Mutating a nanobody against a VOC family protein

The starting design is a 122-residue nanobody that lays its three binding loops, CDR1 to CDR3, across the strands of a VOC family protein from an Acidimicrobiia bacterium. Nothing here is measured: all structures and binding effects are computed predictions.

Target sequence: MAVDHTGVMFTSEDTVEILSCMEDLAVRGDGRGWLNLLPWVEDEDRPPTSPLGRMFSARGPEIPQATWVPQHRRGRSTVRATIGISHPTGRFAVRRLAENGVHVPQAWTVRQDHVRRGLVFELPDGVGAAEVLRFLMAATEVLSGVATDGRWVADIAVQRGSRRG

Starting nanobody: QVQLQESGGGLVQAGDSLRLSCTTSGSISNILANGWFRQAPGEEREFGASIFTSGNIAYADSVKGRFTISRDNAKNTVYLQMNSLKAEDTAVYYCAARVGSDSPGSALPTYWGQGTQVTVSS

Predicted starting complex, target first:
């Protein structure tokens, strides 16, 4: 299946465009859209280590990557939204966030807090794009292995289905 | 897979202009952003300029006002127009492409060209 991508650069001071994109993803309801979000850092554009080498490292990537899959329907069932953050800071990232003033809402379920694979949360029904974005930016900054300056890169992805059978 | 090929490097004098080109091929519909980086001998590769598919453009402070990045979608080519070149701009210049994920949470890979030498003599 083909995936359509839009690359967006934005700042913590101007989130109007990215929020509009996130709201468009959320209203789709078909499970085919997702957001990837990373802090913009110049070091991120150095050639990466191999994917296999990254899989065997003791920690996640120095430049964290956040992901949001909006709530959607599958038949008559609701599939809850999820967010994930890969990061280099190791285990107990939820505690580390709290120590830095970033509190995971009690209604969110922590599905993973792993030394290498990072954080995964499942969100309850009805969490809006603005709340997701605020959390993702705050958490990603705390969990970053490199300095950040409030600039962000987003991958807005939509998987297209074939209309021909 | 995205393949990138730079061209347009060479030897010029300080104050001259030079235009680099980067032709892209392969899975180019997945590109989120194109960029130019440079590496002087004995130094780490540094960011120069980037252009996002949304239209956003960013420059490193050291090149602002002198360098311009642009893209010709019909030719799948990204350009770096370099004006008022200085000896400090001597480096190998690399073009790069950042590609979107095929699935939620997958890494966003960057593909690199082989580089083109720019040498600015005094």
């Amino acid at each position: 299946m083909a995936v359509d991508h839009t690359g967006v650069m934005f700042t913590s001071e101007d989130t109007v465009e990215i929020l509009s994109c996130m709201e468009d993803l959320a209203v789709r309801g078909d499970g085919r859209g997702w957001l990837n979000l990373l802090p913009w850092v110049e070091d991120e554009d150095r050639p990466p280590t191999s994917p296999l080498g990254r899989m065997f490292s003791a920690r996640g990537p120095e430049i964290p990557q956040a992901t949001w899959v909006p709530q959607h329907r599958r038949g008559r069932s609701t599939v809850r939204a999820t967010i994930g953050i890969s990061h280099p800071t190791g285990r107990f990232a939820v505690r580390r966030l709290a120590e830095n003033g970033v509190h995971v809402p009690q209604a969110w379920t922590v599905r993973q807090d792993h030394v290498r694979r990072g954080l995964v949360f499942e969100l309850p029904d009805g969490v809006g794009a603005a709340e997701v974005l605020r959390f993702l930016m705050a958490a990603t900054e705390v969990l970053s292995g490199v300095a950040t300056d409030g600039r962000w890169v987003a991958d807005i992805a939509v998987q297209r289905g074939s209309r021909r059978g | 897979q995205v393949q990138l090929q730079e061209s347009g490097g060479g030897l010029v004098q300080a104050g001259d202009s030079l235009r680099l080109s980067c032709t892209t091929s392969g899975s180019i519909s997945n590109i989120l952003a194109n960029g130019w980086f440079r590496q002087a001998p004995g130094e780490e590769r540094e960011f120069g300029a980037s252009i996002f598919t949304s239209g956003n453009i960013a420059y490193a402070d050291s090149v602002k006002g002198r360098f311009t990045i642009s893209r010709d979608n019909a030719k799948n080519t990204v350009y770096l127009q370099m004006n008022s070149l200085k000896a400090e701009d001597t480096a190998v210049y690399y073009c790069a492409a950042r590609v979107g994920s095929d699935s939620p949470g997958s890494a966003l890979p960057t593909y690199w060209g082989q580089g083109t030498q720019v040498t600015v003599s005094s």

Residues are numbered sequentially along each chain, not by an antibody scheme. CDR1 rests on target His5, Gly7 and Asp155. CDR2 hydrogen-bonds along the target strand from Gly7 to Met9, while framework Phe47 leans on target Trp40 and Glu42. CDR3 reaches across target Trp34, Asn36, Gln65 and Val69. Every mutation is in the binder, and each variant is built on and compared with the baseline, the best design so far.

1. Q: Ser54 in CDR2 hydrogen-bonds to the backbone of target Gly7 and touches target Val8. Does Ser54Glu hurt predicted binding? A: Yes, severely. The glutamate keeps the backbone-to-backbone bond but lies near target Glu17, so repulsion between like charges may contribute. Binder Ser101 also loses its hydrogen bond to target Asn36.

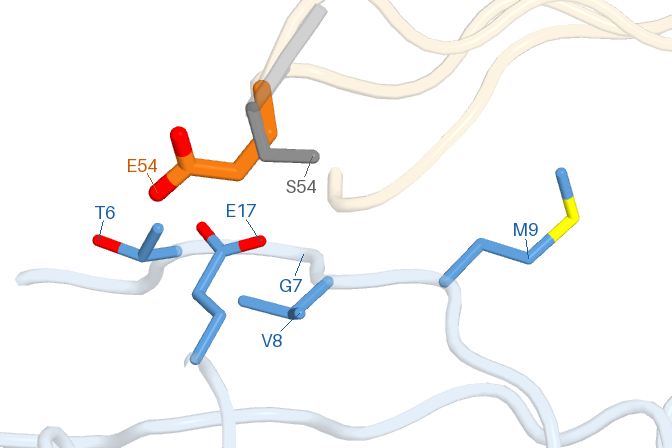
Ser54Glu near target Gly7, Val8 and Glu17, with the old side chain in gray, the new one in orange and target residues in blue. Dashes in these pictures mark polar contacts in a single prediction; some don't hold up in repeat predictions, and the text doesn't count them.

2. Q: Ser50 in CDR2 only grazes target Trp40. Evaluate Ser50Pro: better binder, worse binder, or equivalent? A: A far worse binder in prediction, with no reliable placement on the target. Proline restricts the backbone and removes its amide hydrogen, which could distort the base of CDR2.

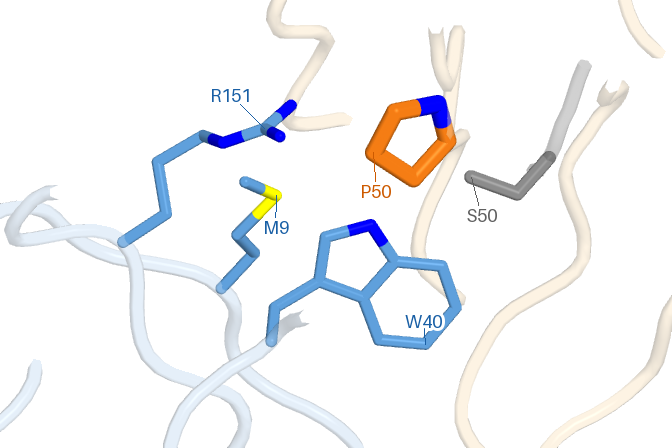
Ser50Pro with target Met9, Trp40 and Arg151.

3. Q: Gly100 in CDR3 lightly brushes target His5 and Asp155. Is Gly100Leu bad news for binding? A: Yes, the prediction is very bad news, and the bound arrangement becomes uncertain. There may be no room for a leucine, or the loop may need glycine's flexibility.

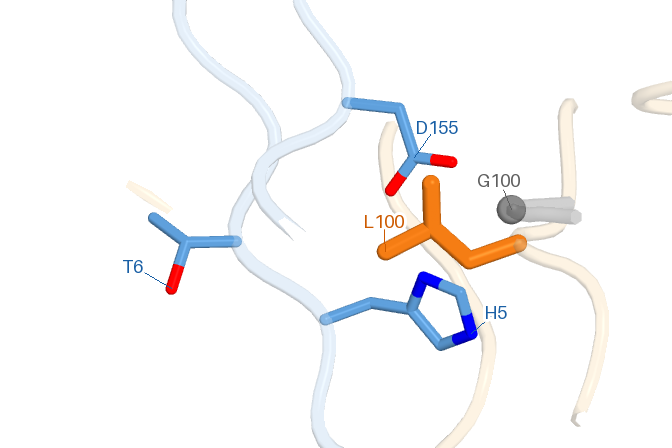
Gly100Leu laid onto the earlier design's pose, beside target His5, Thr6 and Asp155.

4. Q: Phe52 in CDR2 nestles against target Gly7, Met9, Trp40 and Val153. In CDR3, Gly100 skims target His5 and Asp155, and Ser103 skims target Trp34. Does Phe52Val/Gly100Ser/Ser103Arg hurt binding? A: Yes, predicted binding suffers greatly, and no dependable complex emerges. Losing the aromatic ring is a plausible cause, but this variant cannot separate the three mutations.

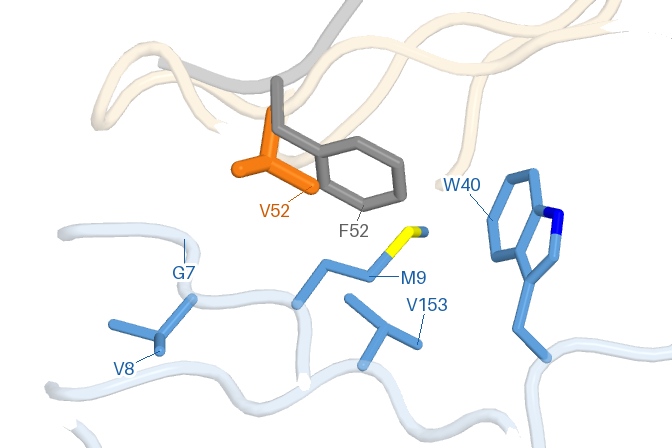
Phe52Val among target Gly7, Met9, Trp40 and Val153.

5. Q: Ala58 in CDR2 rests against target Met9. Is Ala58Val better, worse or equivalent? A: A better binder, as modelled. Valine meets the same methionine, and its extra methyl groups probably cover that nonpolar side chain more fully. Ala58Val joins the baseline.

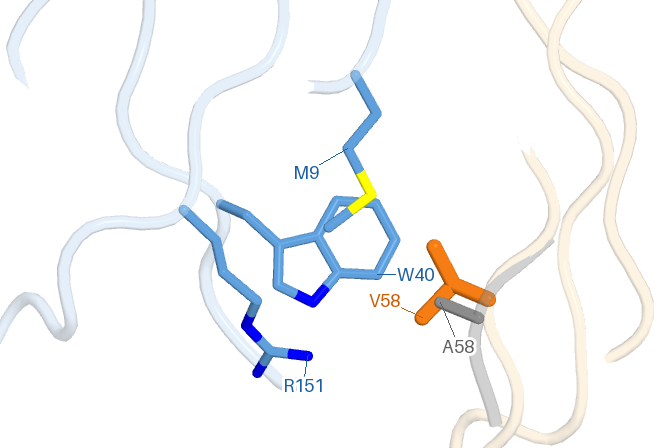
Ala58Val beside target Met9, Trp40 and Arg151.

6. Q: In this baseline, binder Phe52 contacts target Gly7, Val8, Met9, Trp40 and Val153. Is Phe52Thr bad news? A: Yes, computed binding is far worse. Of those partners, threonine keeps only Met9. Binder Phe47 also leaves target Trp40, and binder Ser54 loses its backbone pairing with target Gly7. The large ring seems both to fill a hydrophobic patch and to keep its neighbours seated.

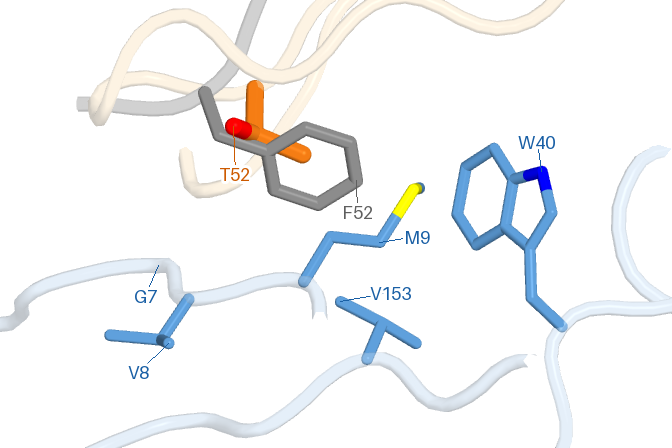
Phe52Thr among target Gly7, Val8, Met9, Trp40 and Val153.

7. Q: Leu32 in CDR1 lies against target His5, Gly7 and Asp155. Does Leu32Val hurt binding? A: No, it is predicted to help. Valine keeps the same partners, while binder Glu44 gains a salt bridge to target Arg46, binder Arg98 no longer sits near that like charge, and binder Val58 reaches target Trp40. The shorter side chain may let the nanobody settle more snugly. Leu32Val is carried forward.

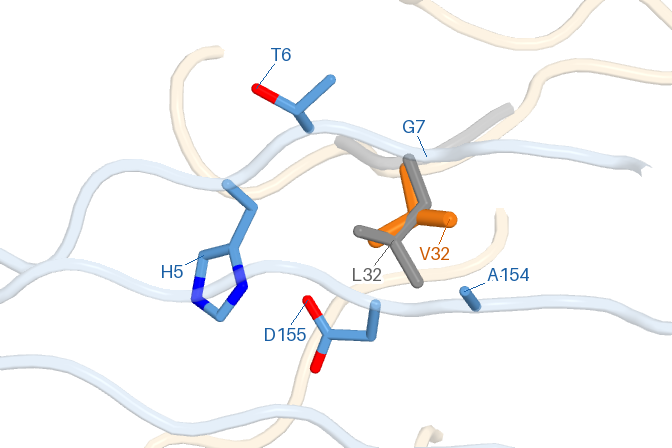
Leu32Val against target His5, Gly7 and Asp155.

8. Q: Pro104 in CDR3 sits on target Trp34 and Val69. How does Pro104Asn compare: better, worse or equivalent? A: A much worse binder by prediction. Asparagine finds no lasting contact with the target. Its polar amide probably suits this nonpolar patch poorly, and the loop gives up proline's rigidity.

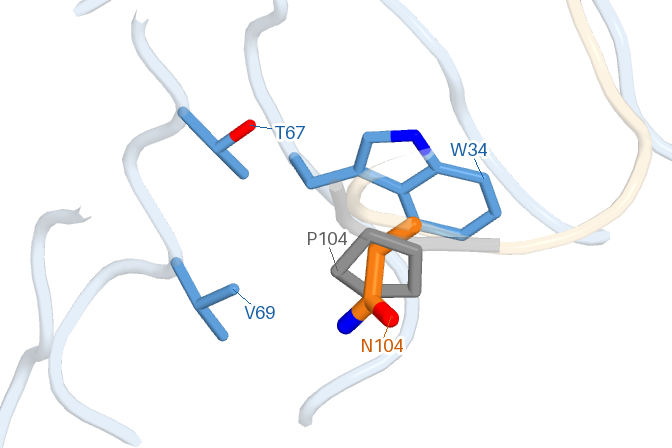
Pro104Asn with target Trp34, Thr67 and Val69.

9. Q: Binder Ser54 bonds to target Gly7, binder Val58 covers target Met9 and Trp40, and Arg98 in CDR3 just reaches target Leu38, Glu44 and Asp45. Is Ser54Trp/Val58Ile/Arg98His bad news? A: Yes, expected binding falls sharply, and the nanobody cannot be placed with confidence. Tryptophan may be too bulky so close to the target strand, though either other mutation could share the blame.

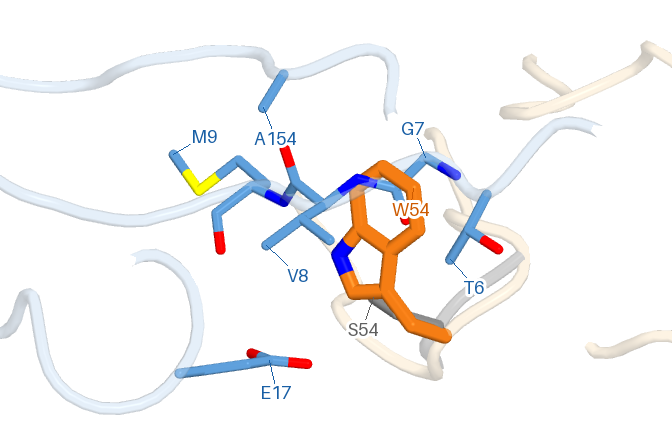
Ser54Trp laid onto the earlier design's pose, near target Gly7, Val8 and Glu17.

10. Q: Binder Ser54 pairs with target Gly7, while in CDR3 Ser103 grazes target Trp34 and Leu108 presses on target Asn36 and Asp155. Does Ser54Asp/Ser103Ala/Leu108Phe hurt binding? A: Yes, the predicted harm is large. Alanine remains a marginal contact, phenylalanine adds target Leu38 and Gln65, and binder Thr110 and Trp112 gain hydrogen bonds to target Asp45. Aspartate, however, approaches target Glu17, as glutamate did in variant 1. Repulsion may outweigh the new contacts, although its effect is not isolated.

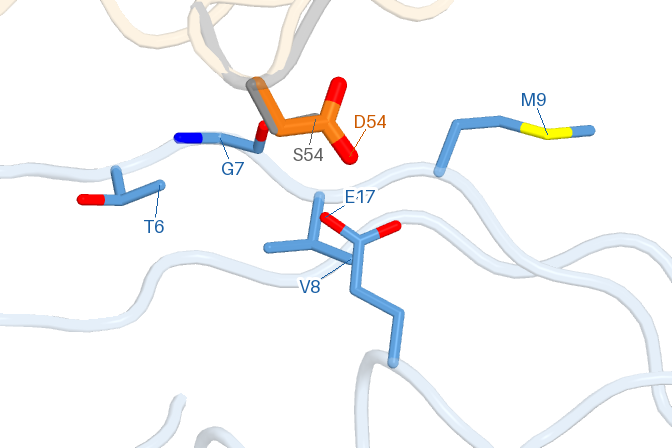
Ser54Asp near target Gly7, Val8 and Glu17.

11. Q: Binder Ser50 and Ser103 brush target Trp40 and Trp34, respectively, and Ser106 in CDR3 makes a backbone hydrogen bond to target Gln65. Evaluate Ser50Val/Ser103Pro/Ser106Phe: better, worse or equivalent? A: A far worse binder, as computed. The new valine meets target Trp40, but binder Val58 loses it. Proline hardly engages the target, and phenylalanine loses the bond to target Gln65. Other CDR3 backbone bonds form or break, suggesting an unfavorable rearrangement that cannot be pinned on one mutation.

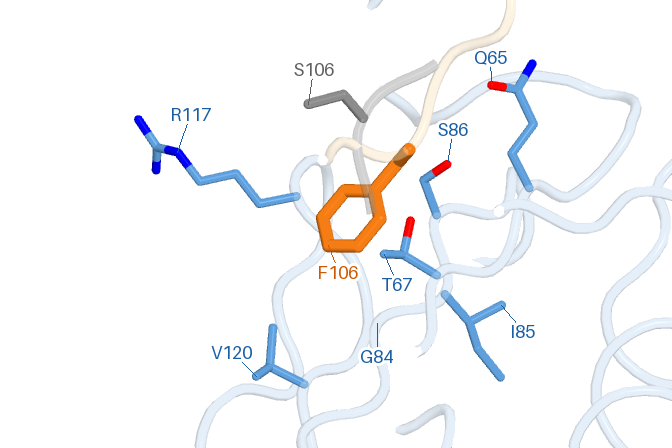
Ser106Phe near target Gln65, Thr67 and Ser86, with the old binder laid onto the new pose.

12. Q: Binder Arg98 has only glancing contact with target Leu38, Glu44 and Asp45. Is Arg98Tyr bad news? A: Yes, predicted binding is worse. Tyrosine reaches target Val153, but the salt bridge from binder Glu44 to target Arg46 disappears, and binder Phe47 trades contact with target Glu42 for a backbone bond to target Asp43. A positive charge probably suits this acidic target loop better.

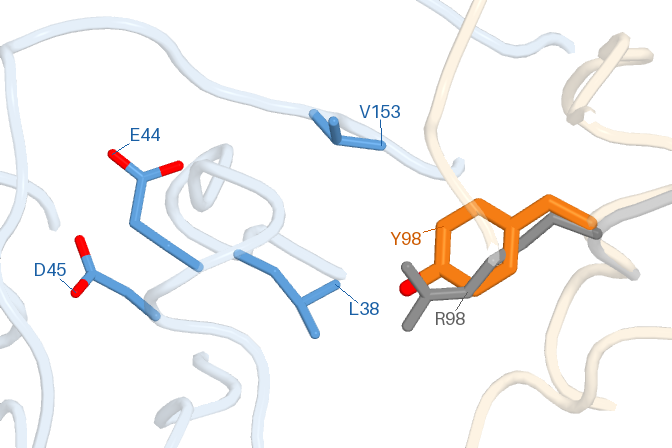
Arg98Tyr with target Leu38, Glu44, Asp45 and Val153.

13. Q: Binder Leu108 leans on target Asn36 and Asp155. Does Leu108Val hurt binding? A: Yes, it is expected to hurt. Valine touches target Asn36 and Leu38 and makes a backbone bond to target Gln65, but lets go of target Asp155. The salt bridge to target Arg46 and binder Val58's contact with target Trp40 also go. Leucine's length and shape may seat the binder better.

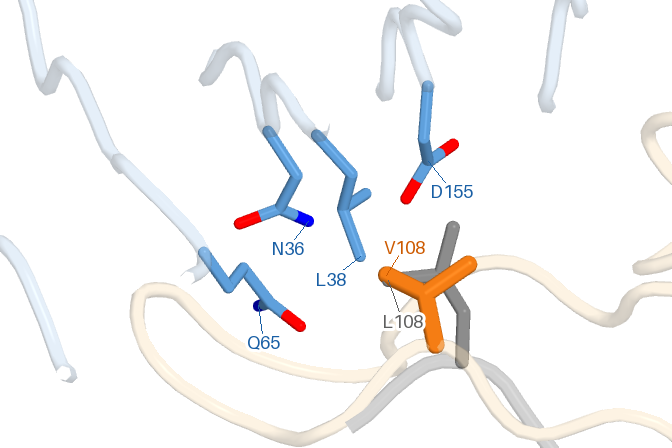
Leu108Val among target Asn36, Leu38, Gln65 and Asp155.

14. Q: Binder Pro104 rests on target Trp34 and Val69. Is Pro104Leu better, worse or equivalent? A: A much worse binder in the model. Leucine keeps both partners, yet target Arg46 loses its salt bridge and has binder Arg98 nearby again. Since polar and nonpolar replacements both fare badly, proline's ring shape and hold on the backbone probably matter beyond simple hydrophobic contact.

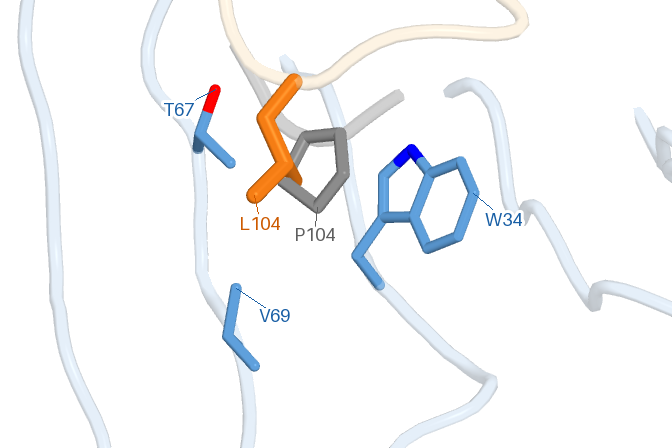
Pro104Leu beside target Trp34, Thr67 and Val69.

15. Q: Thr53 in CDR2 hydrogen-bonds to the backbone of target Gly7. Is Thr53Ala bad news? A: Yes, very bad news for predicted binding. Alanine has no hydroxyl to make that bond. Binder Asn56 also loses its bond to the backbone of target Met9, and the salt bridge to target Arg46 breaks. Threonine appears to keep CDR2 aligned along the strand.

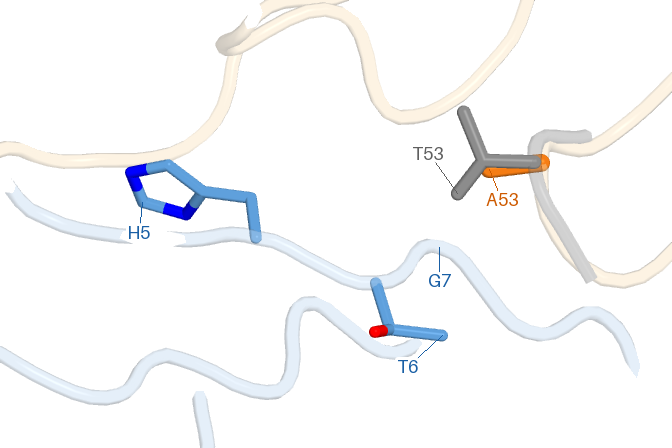
Thr53Ala beside target His5, Thr6 and Gly7.

16. Q: In CDR1, Asn30 lies on target His5 and Ala33 has no stable target partner, while Ala107 in CDR3 grazes target Gln65. Does Asn30Ser/Ala33Tyr/Ala107Arg hurt binding? A: No, it helps predicted binding, and all three mutations are kept. Serine only skims target Val3 and His5. Tyrosine lies against target Trp40 and Val153 and hydrogen-bonds to target Asp45. Arginine forms a salt bridge with target Glu44, touches target Pro61, and bonds to target Gln65 and the backbone of target Ile63. The larger side chains plausibly fill unused space with matching chemistry, but no single mutation can be credited.

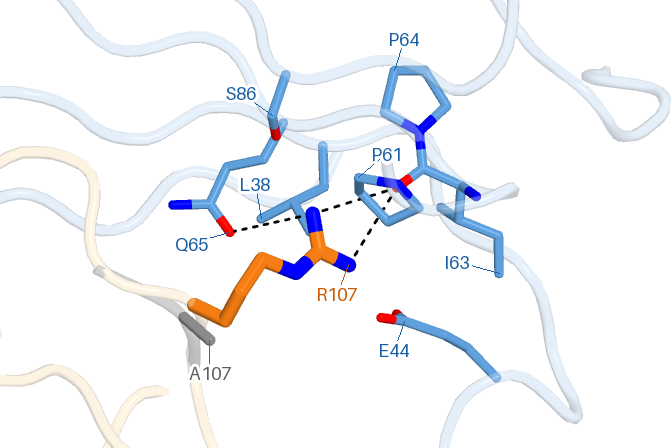
Ala107Arg among target Glu44, Pro61, Ile63 and Gln65.

The best design overall carries Asn30Ser/Leu32Val/Ala33Tyr/Ala58Val/Ala107Arg. It is predicted to bind far better than the starting design, and its interface is modelled with confidence.

Final nanobody: QVQLQESGGGLVQAGDSLRLSCTTSGSISSIVYNGWFRQAPGEEREFGASIFTSGNIVYADSVKGRFTISRDNAKNTVYLQMNSLKAEDTAVYYCAARVGSDSPGSRLPTYWGQGTQVTVSS

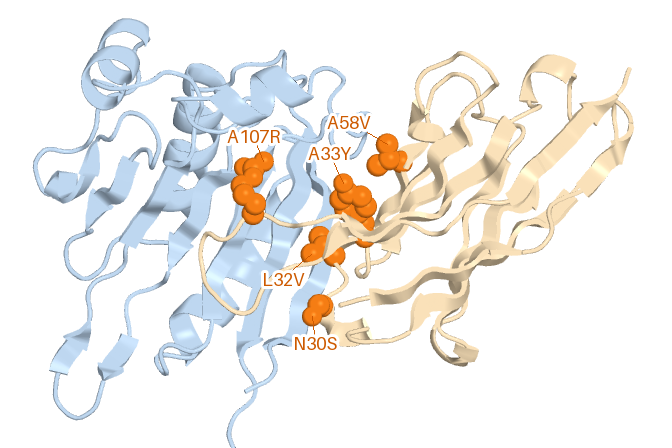
The whole final complex, with the target in pale blue, the binder in pale orange and side chains that differ from the start as orange spheres.

What does this target want from a binder? The predictions favor a CDR2 that hydrogen-bonds to the backbone of target Gly7 and Met9 through small polar residues, here Thr53, Ser54 and Asn56. They favor hydrophobic cover for target Met9, Trp40 and Val153, supplied by the ring of binder Phe52 with help from Val58, and a compact Val32 in CDR1. In CDR3 they prefer Pro104 against target Trp34 and Val69, and leucine over valine at position 108.

Around the target's charged loop, the favored design offers complementary partners. Binder Arg98 and Arg107 pair with target Glu44, binder Arg98 and Tyr33 engage target Asp45, and binder Glu44 pairs with target Arg46. The evidence for Tyr33 and Arg107 comes only from their joint introduction with Ser30.

The predictions disfavor an acidic residue at binder position 54, near target Glu17, along with shrinking Phe52, replacing Pro104, or placing proline at 50, alanine at 53, tyrosine at 98 or leucine at 100. Added contacts alone do not ensure better predicted binding, and even a binder residue that hardly meets the target may be needed to shape its loop.